Nanobody variants against ribosomal protein eS6

The target is small ribosomal subunit protein eS6 from Methanosphaera stadtmanae.

Target sequence: MVYKVVVSDEDVTYQLELEDKDAKTVNGLKIGEEFNGGVLGLKGYKLRITGGSDKNGFPMKEDVDGTRRFKSLVNGGTGFKPTKKGLRRRKTVRGNTIADDISQINVKVSERGEQTLAEIFAEPEEEQEE

Starting nanobody, numbered sequentially: EVQLVESGGGLVQPGGSLTLSCAASGSISSINLTAWYRQAPGKKRELVAGIFSRGAKIYMDSVKGRFTISRDNAKNSVYLQMNSLRAEDTAVYYCAALTQRPGGGREGKRYWGQGTLVTVSS

Computed backbone of the complex, before any changes:
């Protein structure tokens, strides 16, 4: 099982693919919970789960406990962007708990390690500029 | 010290495939990330794909679905499988290794290979 992990630090984002074995260390965590970034190779980091989506693309919703899909009325925010002002639709969302059916996990850096994301992923020519 | 030796570059037609290899030697136990970069004429070097020692992978958007990075720990080698090659993939490809202390300290260094040329042309 391969998860995509989208790591955000302020305005910068990176997308990583996580092996199935290491992905199980985050199973059972909910939106709002933290885990150590070492499972991604981000040693010294702490990461907070902010959202995600299941294998069918349905977004996780923070205020829905569990792992099941649920049809909910939404008017914006949780992976739904209405095309008209005030429009509400029944939209399938997925619960807030990570399980084997999740394909993407969105995380935000809550504690940085000593190597910055720019240093880890940097293009070398830009680091030399003053 | 880490030494990296790339191989596998060459001339290929659009739609073709190549596999690049990066063999690492020296003090390789501290490598945290091995990555492929490329530099086209007149452009800046850019990250193509990377693989962390723990197995997490990263790809630039334009190569997702076409390139695959993998590792063979017995040979201390990282591979970049390039499929469905396009003219814009023409570049010198560089292997790089980023080291890091256990526990995430600051003492990492980035080491570079010599580069291998990939030309995608009719």
């Amino acid at each position: 099982m391969v998860y995509k992990v989208v790591v955000s630090d302020e305005d910068v984002t990176y997308q990583l693919e996580l092996e199935d074995k290491d992905a199980k260390t985050v199973n059972g965590l909910k939106i709002g919970e933290e885990f150590n970034g070492g499972v991604l190779g981000l040693k010294g980091y702490k990461l907070r789960i902010t959202g995600g989506s299941d294998k069918n693309g349905f977004p996780m919703k923070e205020d829905v406990d569990g792992t099941r899909r649920f049809k909910s009325l939404v008017n914006g925010g949780t992976g739904f962007k209405p095309t008209k002002k005030g429009l509400r639709r029944r939209k399938t969302v997925r619960g807030n708990t990570i399980a084997d059916d999740i394909s993407q996990i969105n995380v935000k850096v809550s504690e940085r390690g000593e190597q910055t994301l720019a240093e880890i992923f940097a293009e070398p020519e830009e680091e030399q500029e003053e | 010290e880490v030494q990296l030796v790339e191989s596998g570059g060459g001339l290929v037609q659009p739609g073709g495939s190549l596999t690049l290899s990066c063999a690492a030697s020296g003090s390789i136990s501290s490598i945290n990330l091995t990555a492929w970069y490329r530099q086209a004429p007149g452009k800046k070097r850019e990250l193509v794909a990377g693989i962390f020692s723990r197995g997490a992978k990263i790809y630039m958007d334009s190569v997702k679905g076409r390139f695959t990075i993998s590792r063979d720990n017995a040979k201390n080698s990282v591979y970049l499988q390039m499929n469905s090659l396009r003219a814009e993939d023409t570049a010198v490809y560089y292997c790089a290794a980023l080291t890091q202390r256990p526990g995430g300290g600051r003492e990492g260094k980035r080491y570079w290979g010599q580069g291998t040329l990939v030309t995608v042309s009719s």

All structures here are computed, so every effect on binding is a prediction rather than a measurement.

1. Does changing the binder's N to D at position 32, in CDR1, raise binding? Prediction: It does. N32 lies against target K43 and hydrogen-bonds to the backbone of target G41. D32 adds a salt bridge to that lysine, which probably explains the gain, while binder Q100 takes over the bond to G41. This design becomes the parent, the basis for further changes and comparisons.

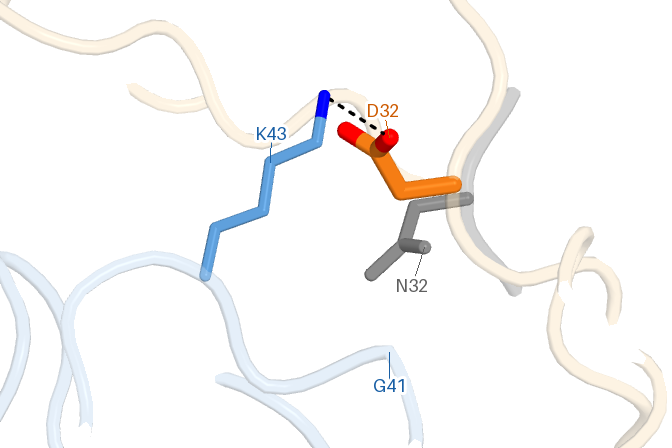
N to D at position 32, with the old side chain gray, the new one orange, and target G41 and K43 blue. The close-ups each come from a single predicted structure, whose polar contacts are dashed; the text goes by what most predictions agree on, which may be fewer bonds.

2. Is T to R at position 99, in CDR3, harmful or helpful? Prediction: Slightly helpful, apparently. T99 only grazes target Q115, and R99 has no lasting partner. Any benefit may be indirect, since binder R45 gains a salt bridge to target E123. This design becomes the parent.

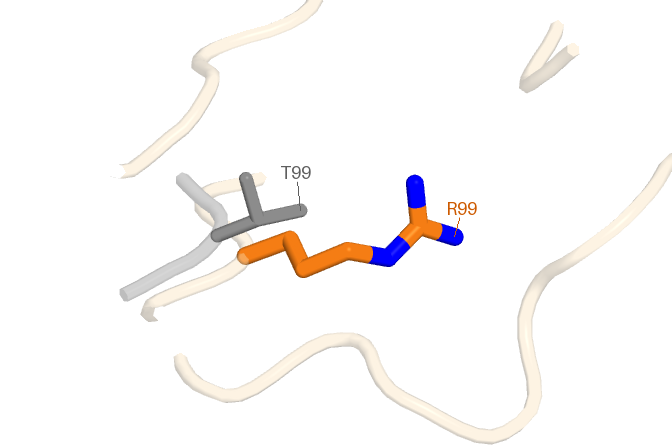
T to R at position 99, with no target residue near enough to draw.

3. With F to M at position 52, in CDR2, does the design bind more tightly or more loosely than the parent? Prediction: Slightly more loosely. F52 rests against target G41, L42 and F121. Methionine keeps G41 and F121 but loses L42, so its flexible chain may fill this nonpolar patch a little less well. F52 stays.

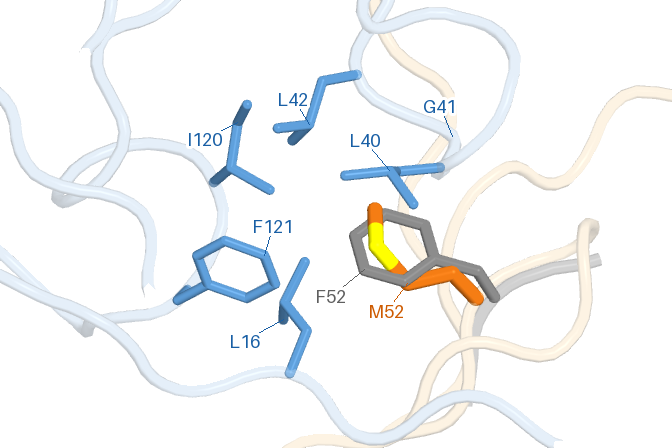
F to M at position 52, among target residues including G41, L42 and F121.

4. Does A to F at position 56, in CDR2, raise binding? Prediction: It doesn't; it lowers it sharply. A56 just brushes target E17, L18 and L40. With phenylalanine the binder cannot be placed reliably, so contacts offer no explanation, though the ring may be too large for the space. A56 stays.

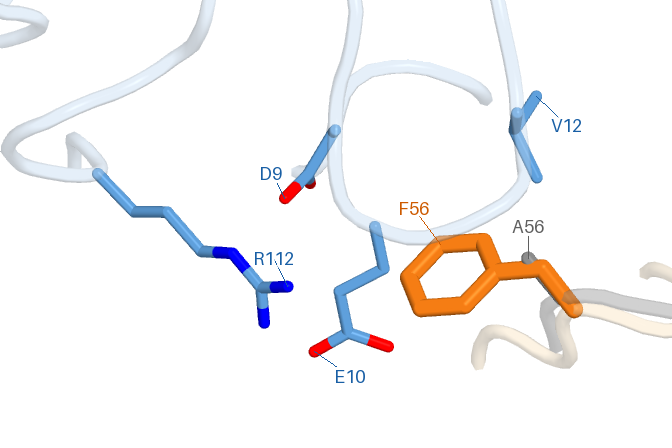
A to F at position 56, with the parent overlaid on the new pose near target D9, E10, V12 and R112.

5. Is A to I at position 56 harmful or helpful? Prediction: Harmful, apparently. Isoleucine reaches further than alanine, pressing on target L16, L18, D22 and L40, but the binder shifts and its D32 loses the salt bridge to target K43. Extra bulk here seems to buy local packing at the cost of the wider fit. The parent is kept.

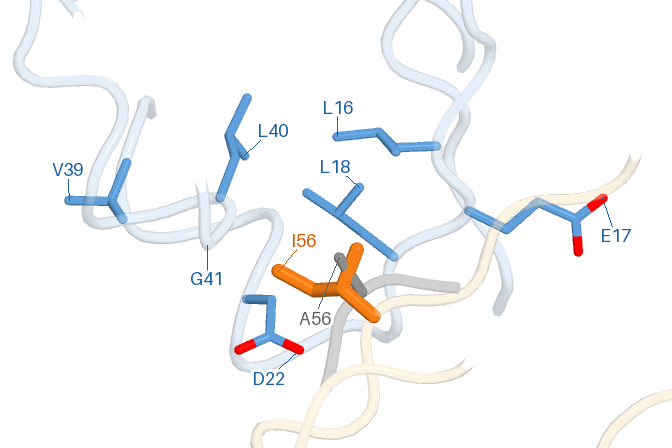
A to I at position 56, with target residues including L16, L18, D22 and L40.

6. Does Q to S at position 100, in CDR3, make binding tighter or looser than the parent's? Prediction: Much looser. Q100 lies against target K43, which serine may be too short to reach. That reading is tentative, because this design yields no trustworthy binding pose. Q100 stays.

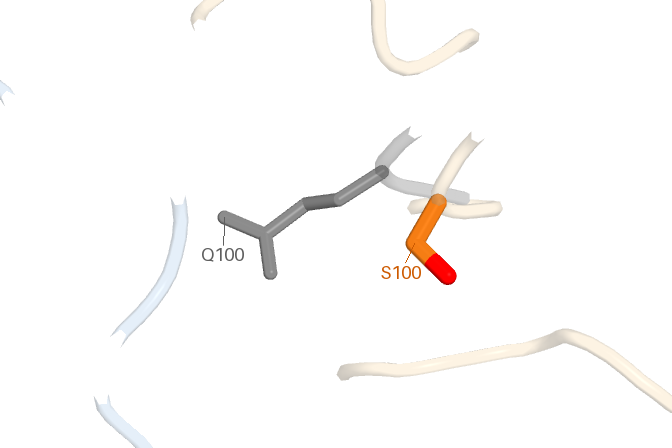
Q to S at position 100, with the parent overlaid on the new pose and no target residue near enough to draw.

7. Does G to R at position 55, in CDR2, raise binding? Prediction: It doesn't; it lowers it. G55 skims target E17 and D22, yet arginine settles on target V39 and L40 instead of pairing with either acid. Binder Q100 loses its packing with target K43, and binder R45 its salt bridge to target E123. The loop may accommodate a large residue poorly, and G55 stays.

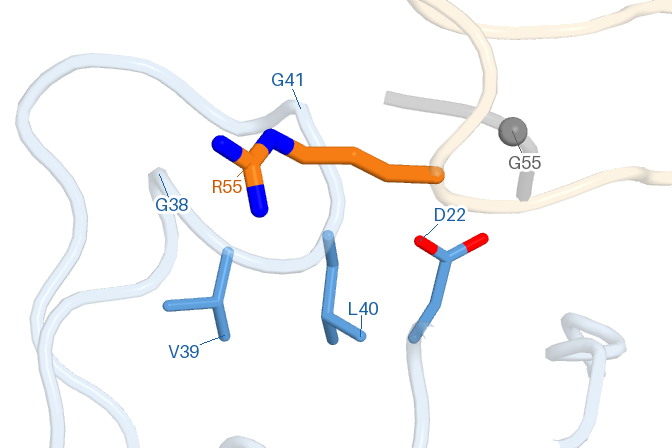
G to R at position 55, with target residues including D22, V39 and L40.

8. Is F to L at position 52 harmful or helpful? Prediction: Neither, apparently. Leucine gives up target G41 and L42, picks up target L16 and keeps target F121. Together with the small cost of methionine, this suggests that the site needs hydrophobic bulk more than an aromatic ring. The parent keeps F52.

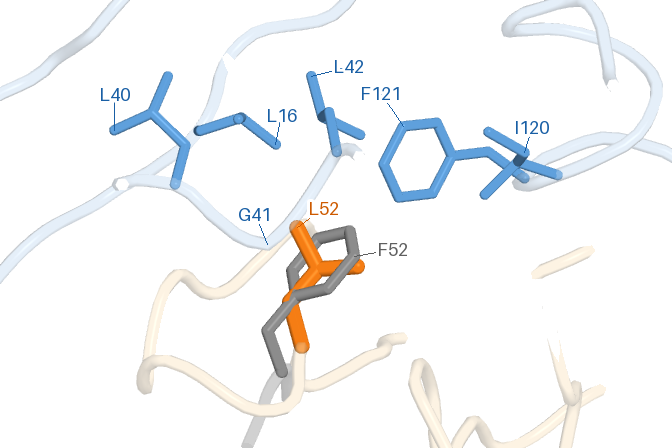
F to L at position 52, with target residues including L16, G41, L42 and F121.

9. With P to T at position 102, in CDR3, does the design bind more tightly or more loosely? Prediction: More tightly than the parent. Proline has only glancing contact with target K43 and E114, whereas threonine sits against K43. Binder R101 also gains a hydrogen bond to the backbone of E114, so removing the rigid proline may let the loop settle. This design becomes the parent.

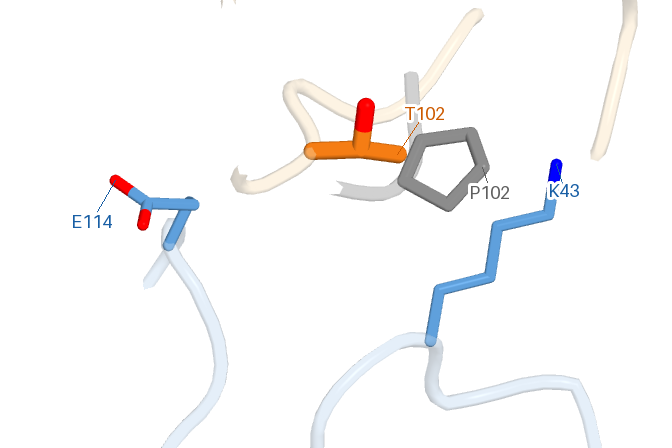
P to T at position 102, beside target K43 and E114.

10. Does I to H at position 58, in CDR2, raise binding? Prediction: It doesn't; it lowers it. I58 nestles among target Y14, L16 and F121. Histidine keeps F121 and hydrogen-bonds to the backbone of target Q15, but loses Y14 and L16. The polar bond seems a poor trade for that hydrophobic packing, and I58 stays.

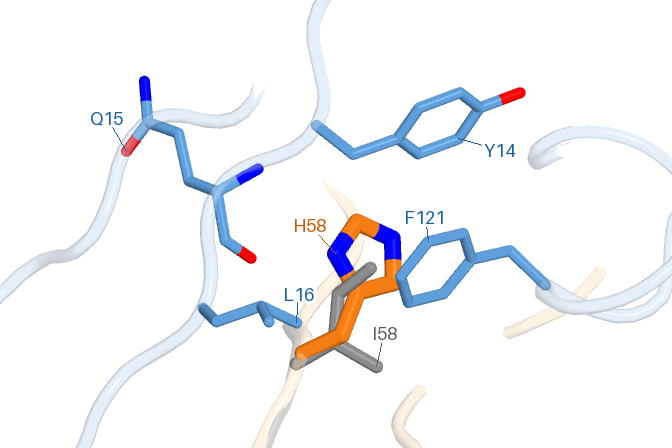
I to H at position 58, with target Y14, Q15, L16 and F121.

11. Is Q to Y at position 100 harmful or helpful? Prediction: Harmful, apparently. In this parent, Q100 hydrogen-bonds to the backbones of target G41 and K43. Tyrosine adds packing with target Q115 and I120 but drops the K43 bond, and binder R110 loses its bond to the I120 backbone. Since serine also fares badly, glutamine's length and amide may both matter. Q100 stays.

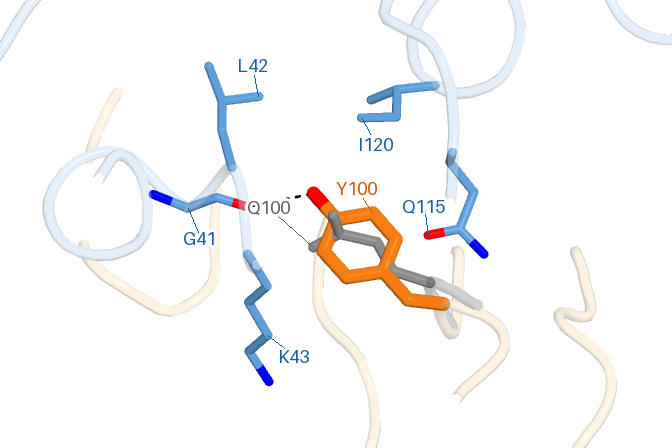
Q to Y at position 100, with target residues including G41, K43, Q115 and I120.

12. Does R to W at position 106, in CDR3, make binding tighter or looser than the parent's? Prediction: Looser, unfortunately. R106 has no consistent partner. Tryptophan leans on target I120, and its backbone bonds to target Q115, but the binder moves and its D32 loses the salt bridge to target K43. The ring may draw the binder away from a better position. R106 stays.

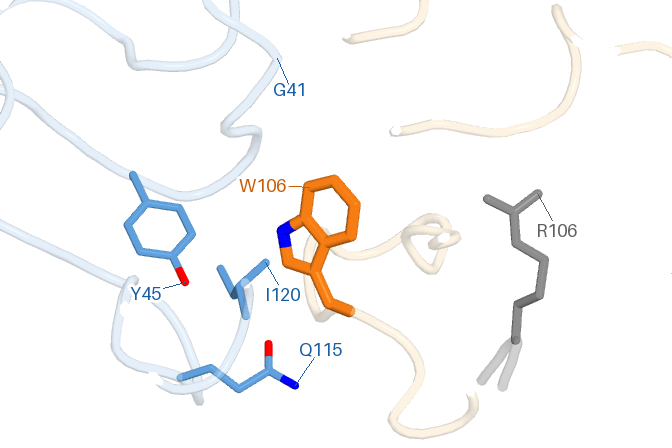
R to W at position 106, with the parent overlaid on the new pose near target G41, Y45, Q115 and I120.

13. Does S to N at position 53, in CDR2, raise binding? Prediction: It doesn't; binding is about flat. Neither residue holds a contact with the target, which probably explains the tolerance. Binder Y37 and R45 move from target P124 to E123 with little net effect. S53 stays.

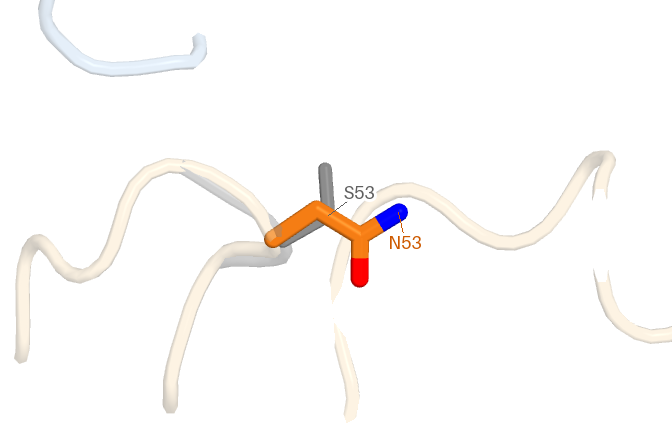
S to N at position 53, with no target residue near enough to draw.

14. Is D to K at position 32 harmful or helpful? Prediction: Very harmful, apparently. D32 forms a salt bridge with target K43, and lysine would put two positive charges together. No dependable pose emerges to confirm repulsion, but it fits the order of preference here: aspartate, then asparagine, then lysine. D32 stays.

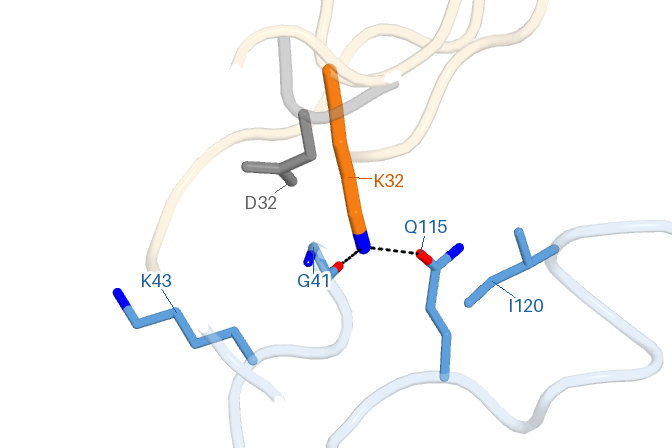
D to K at position 32, with target G41, K43, Q115 and I120.

15. With L to W at position 98, in CDR3, does the design bind more tightly or more loosely? Prediction: Far more loosely than the parent. L98 rests on target I120. Tryptophan meets target F121 instead, while binder D32 loses its packing with target K43, and binder Y37 and R45 leave target P124. The large ring probably disturbs a close fit. L98 stays.

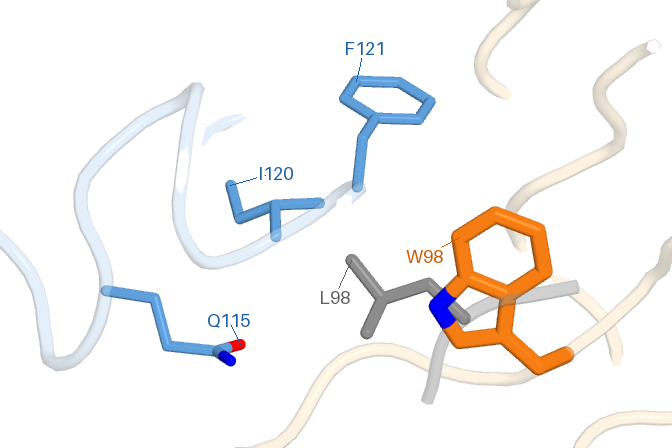
L to W at position 98, with target Q115, I120 and F121.

16. Does T to D at position 102 raise binding? Prediction: It doesn't; binding is about level. T102 lies against target K43, while aspartate only brushes target E114 and forms no salt bridge with the lysine. The threonine's own contact therefore seems dispensable. The parent keeps T102.

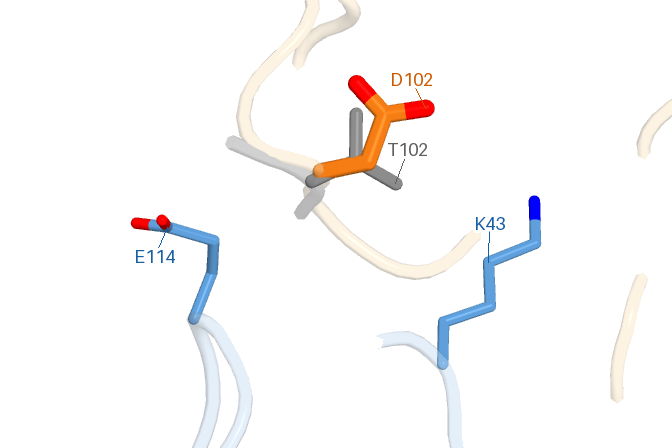
T to D at position 102, beside target K43 and E114.

17. Is R to E at position 106 harmful or helpful? Prediction: Neither, apparently. Neither arginine nor glutamate engages the target in a lasting way, which is probably why reversing the charge matters so little. Tryptophan, by contrast, makes contact here and comes with a shifted pose. R106 stays.

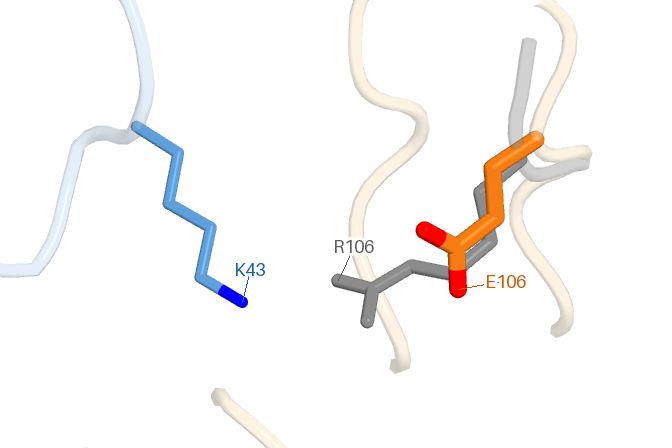
R to E at position 106, with target K43.

18. Does T to S at position 102 make binding tighter or looser than the parent's? Prediction: Neither; the design binds about as well. Threonine's packing against target K43 gives way to light contact with K43 and E114. With threonine, aspartate and serine all comparable, the gain at this position probably comes from replacing proline. The parent is kept.

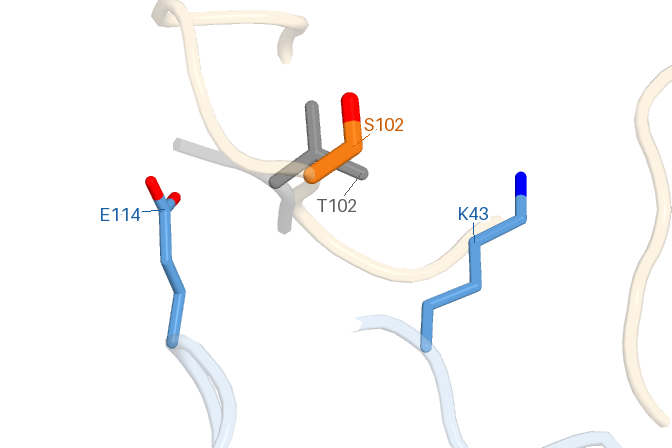
T to S at position 102, beside target K43 and E114.

The best overall is design 9, which combines N to D at position 32, T to R at position 99 and P to T at position 102. It is predicted to bind far better than the starting nanobody, with moderate confidence in the modeled interface.

Final sequence: EVQLVESGGGLVQPGGSLTLSCAASGSISSIDLTAWYRQAPGKKRELVAGIFSRGAKIYMDSVKGRFTISRDNAKNSVYLQMNSLRAEDTAVYYCAALRQRTGGGREGKRYWGQGTLVTVSS

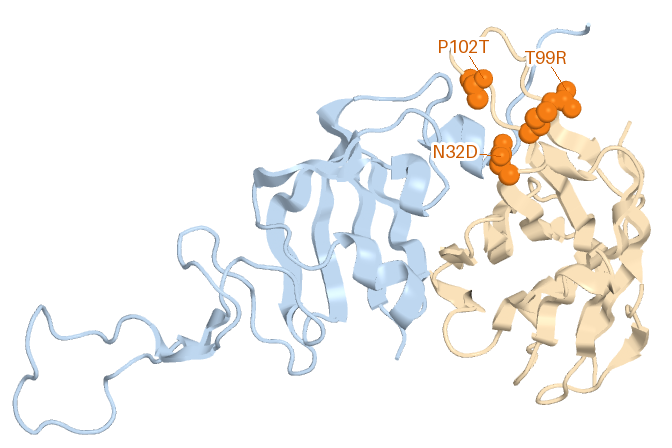
The whole final complex, with the target pale blue, the binder pale orange and the side chains that differ from the start as orange spheres.

Against this target, the predictions favor a binder that meets target K43 with an acidic side chain at position 32 and bonds to the nearby backbone with glutamine at position 100. They also favor well-fitted hydrophobic side chains: binder I58 against target Y14, L16 and F121, binder L98 against target I120, and phenylalanine or leucine at position 52 against target F121. A small polar residue is preferred to proline at position 102, perhaps because it helps binder R101 reach target E114. Arginine at position 99 brings a slight, seemingly indirect benefit, while position 53 tolerates asparagine and position 106 either charge.

The predictions disfavor a positive charge at binder position 32, histidine at 58, serine or tyrosine at 100, added bulk at 55, 56 or 98, and tryptophan at 106. Larger side chains often find new local contacts, yet predicted binding falls, commonly along with a loss of contact with target K43.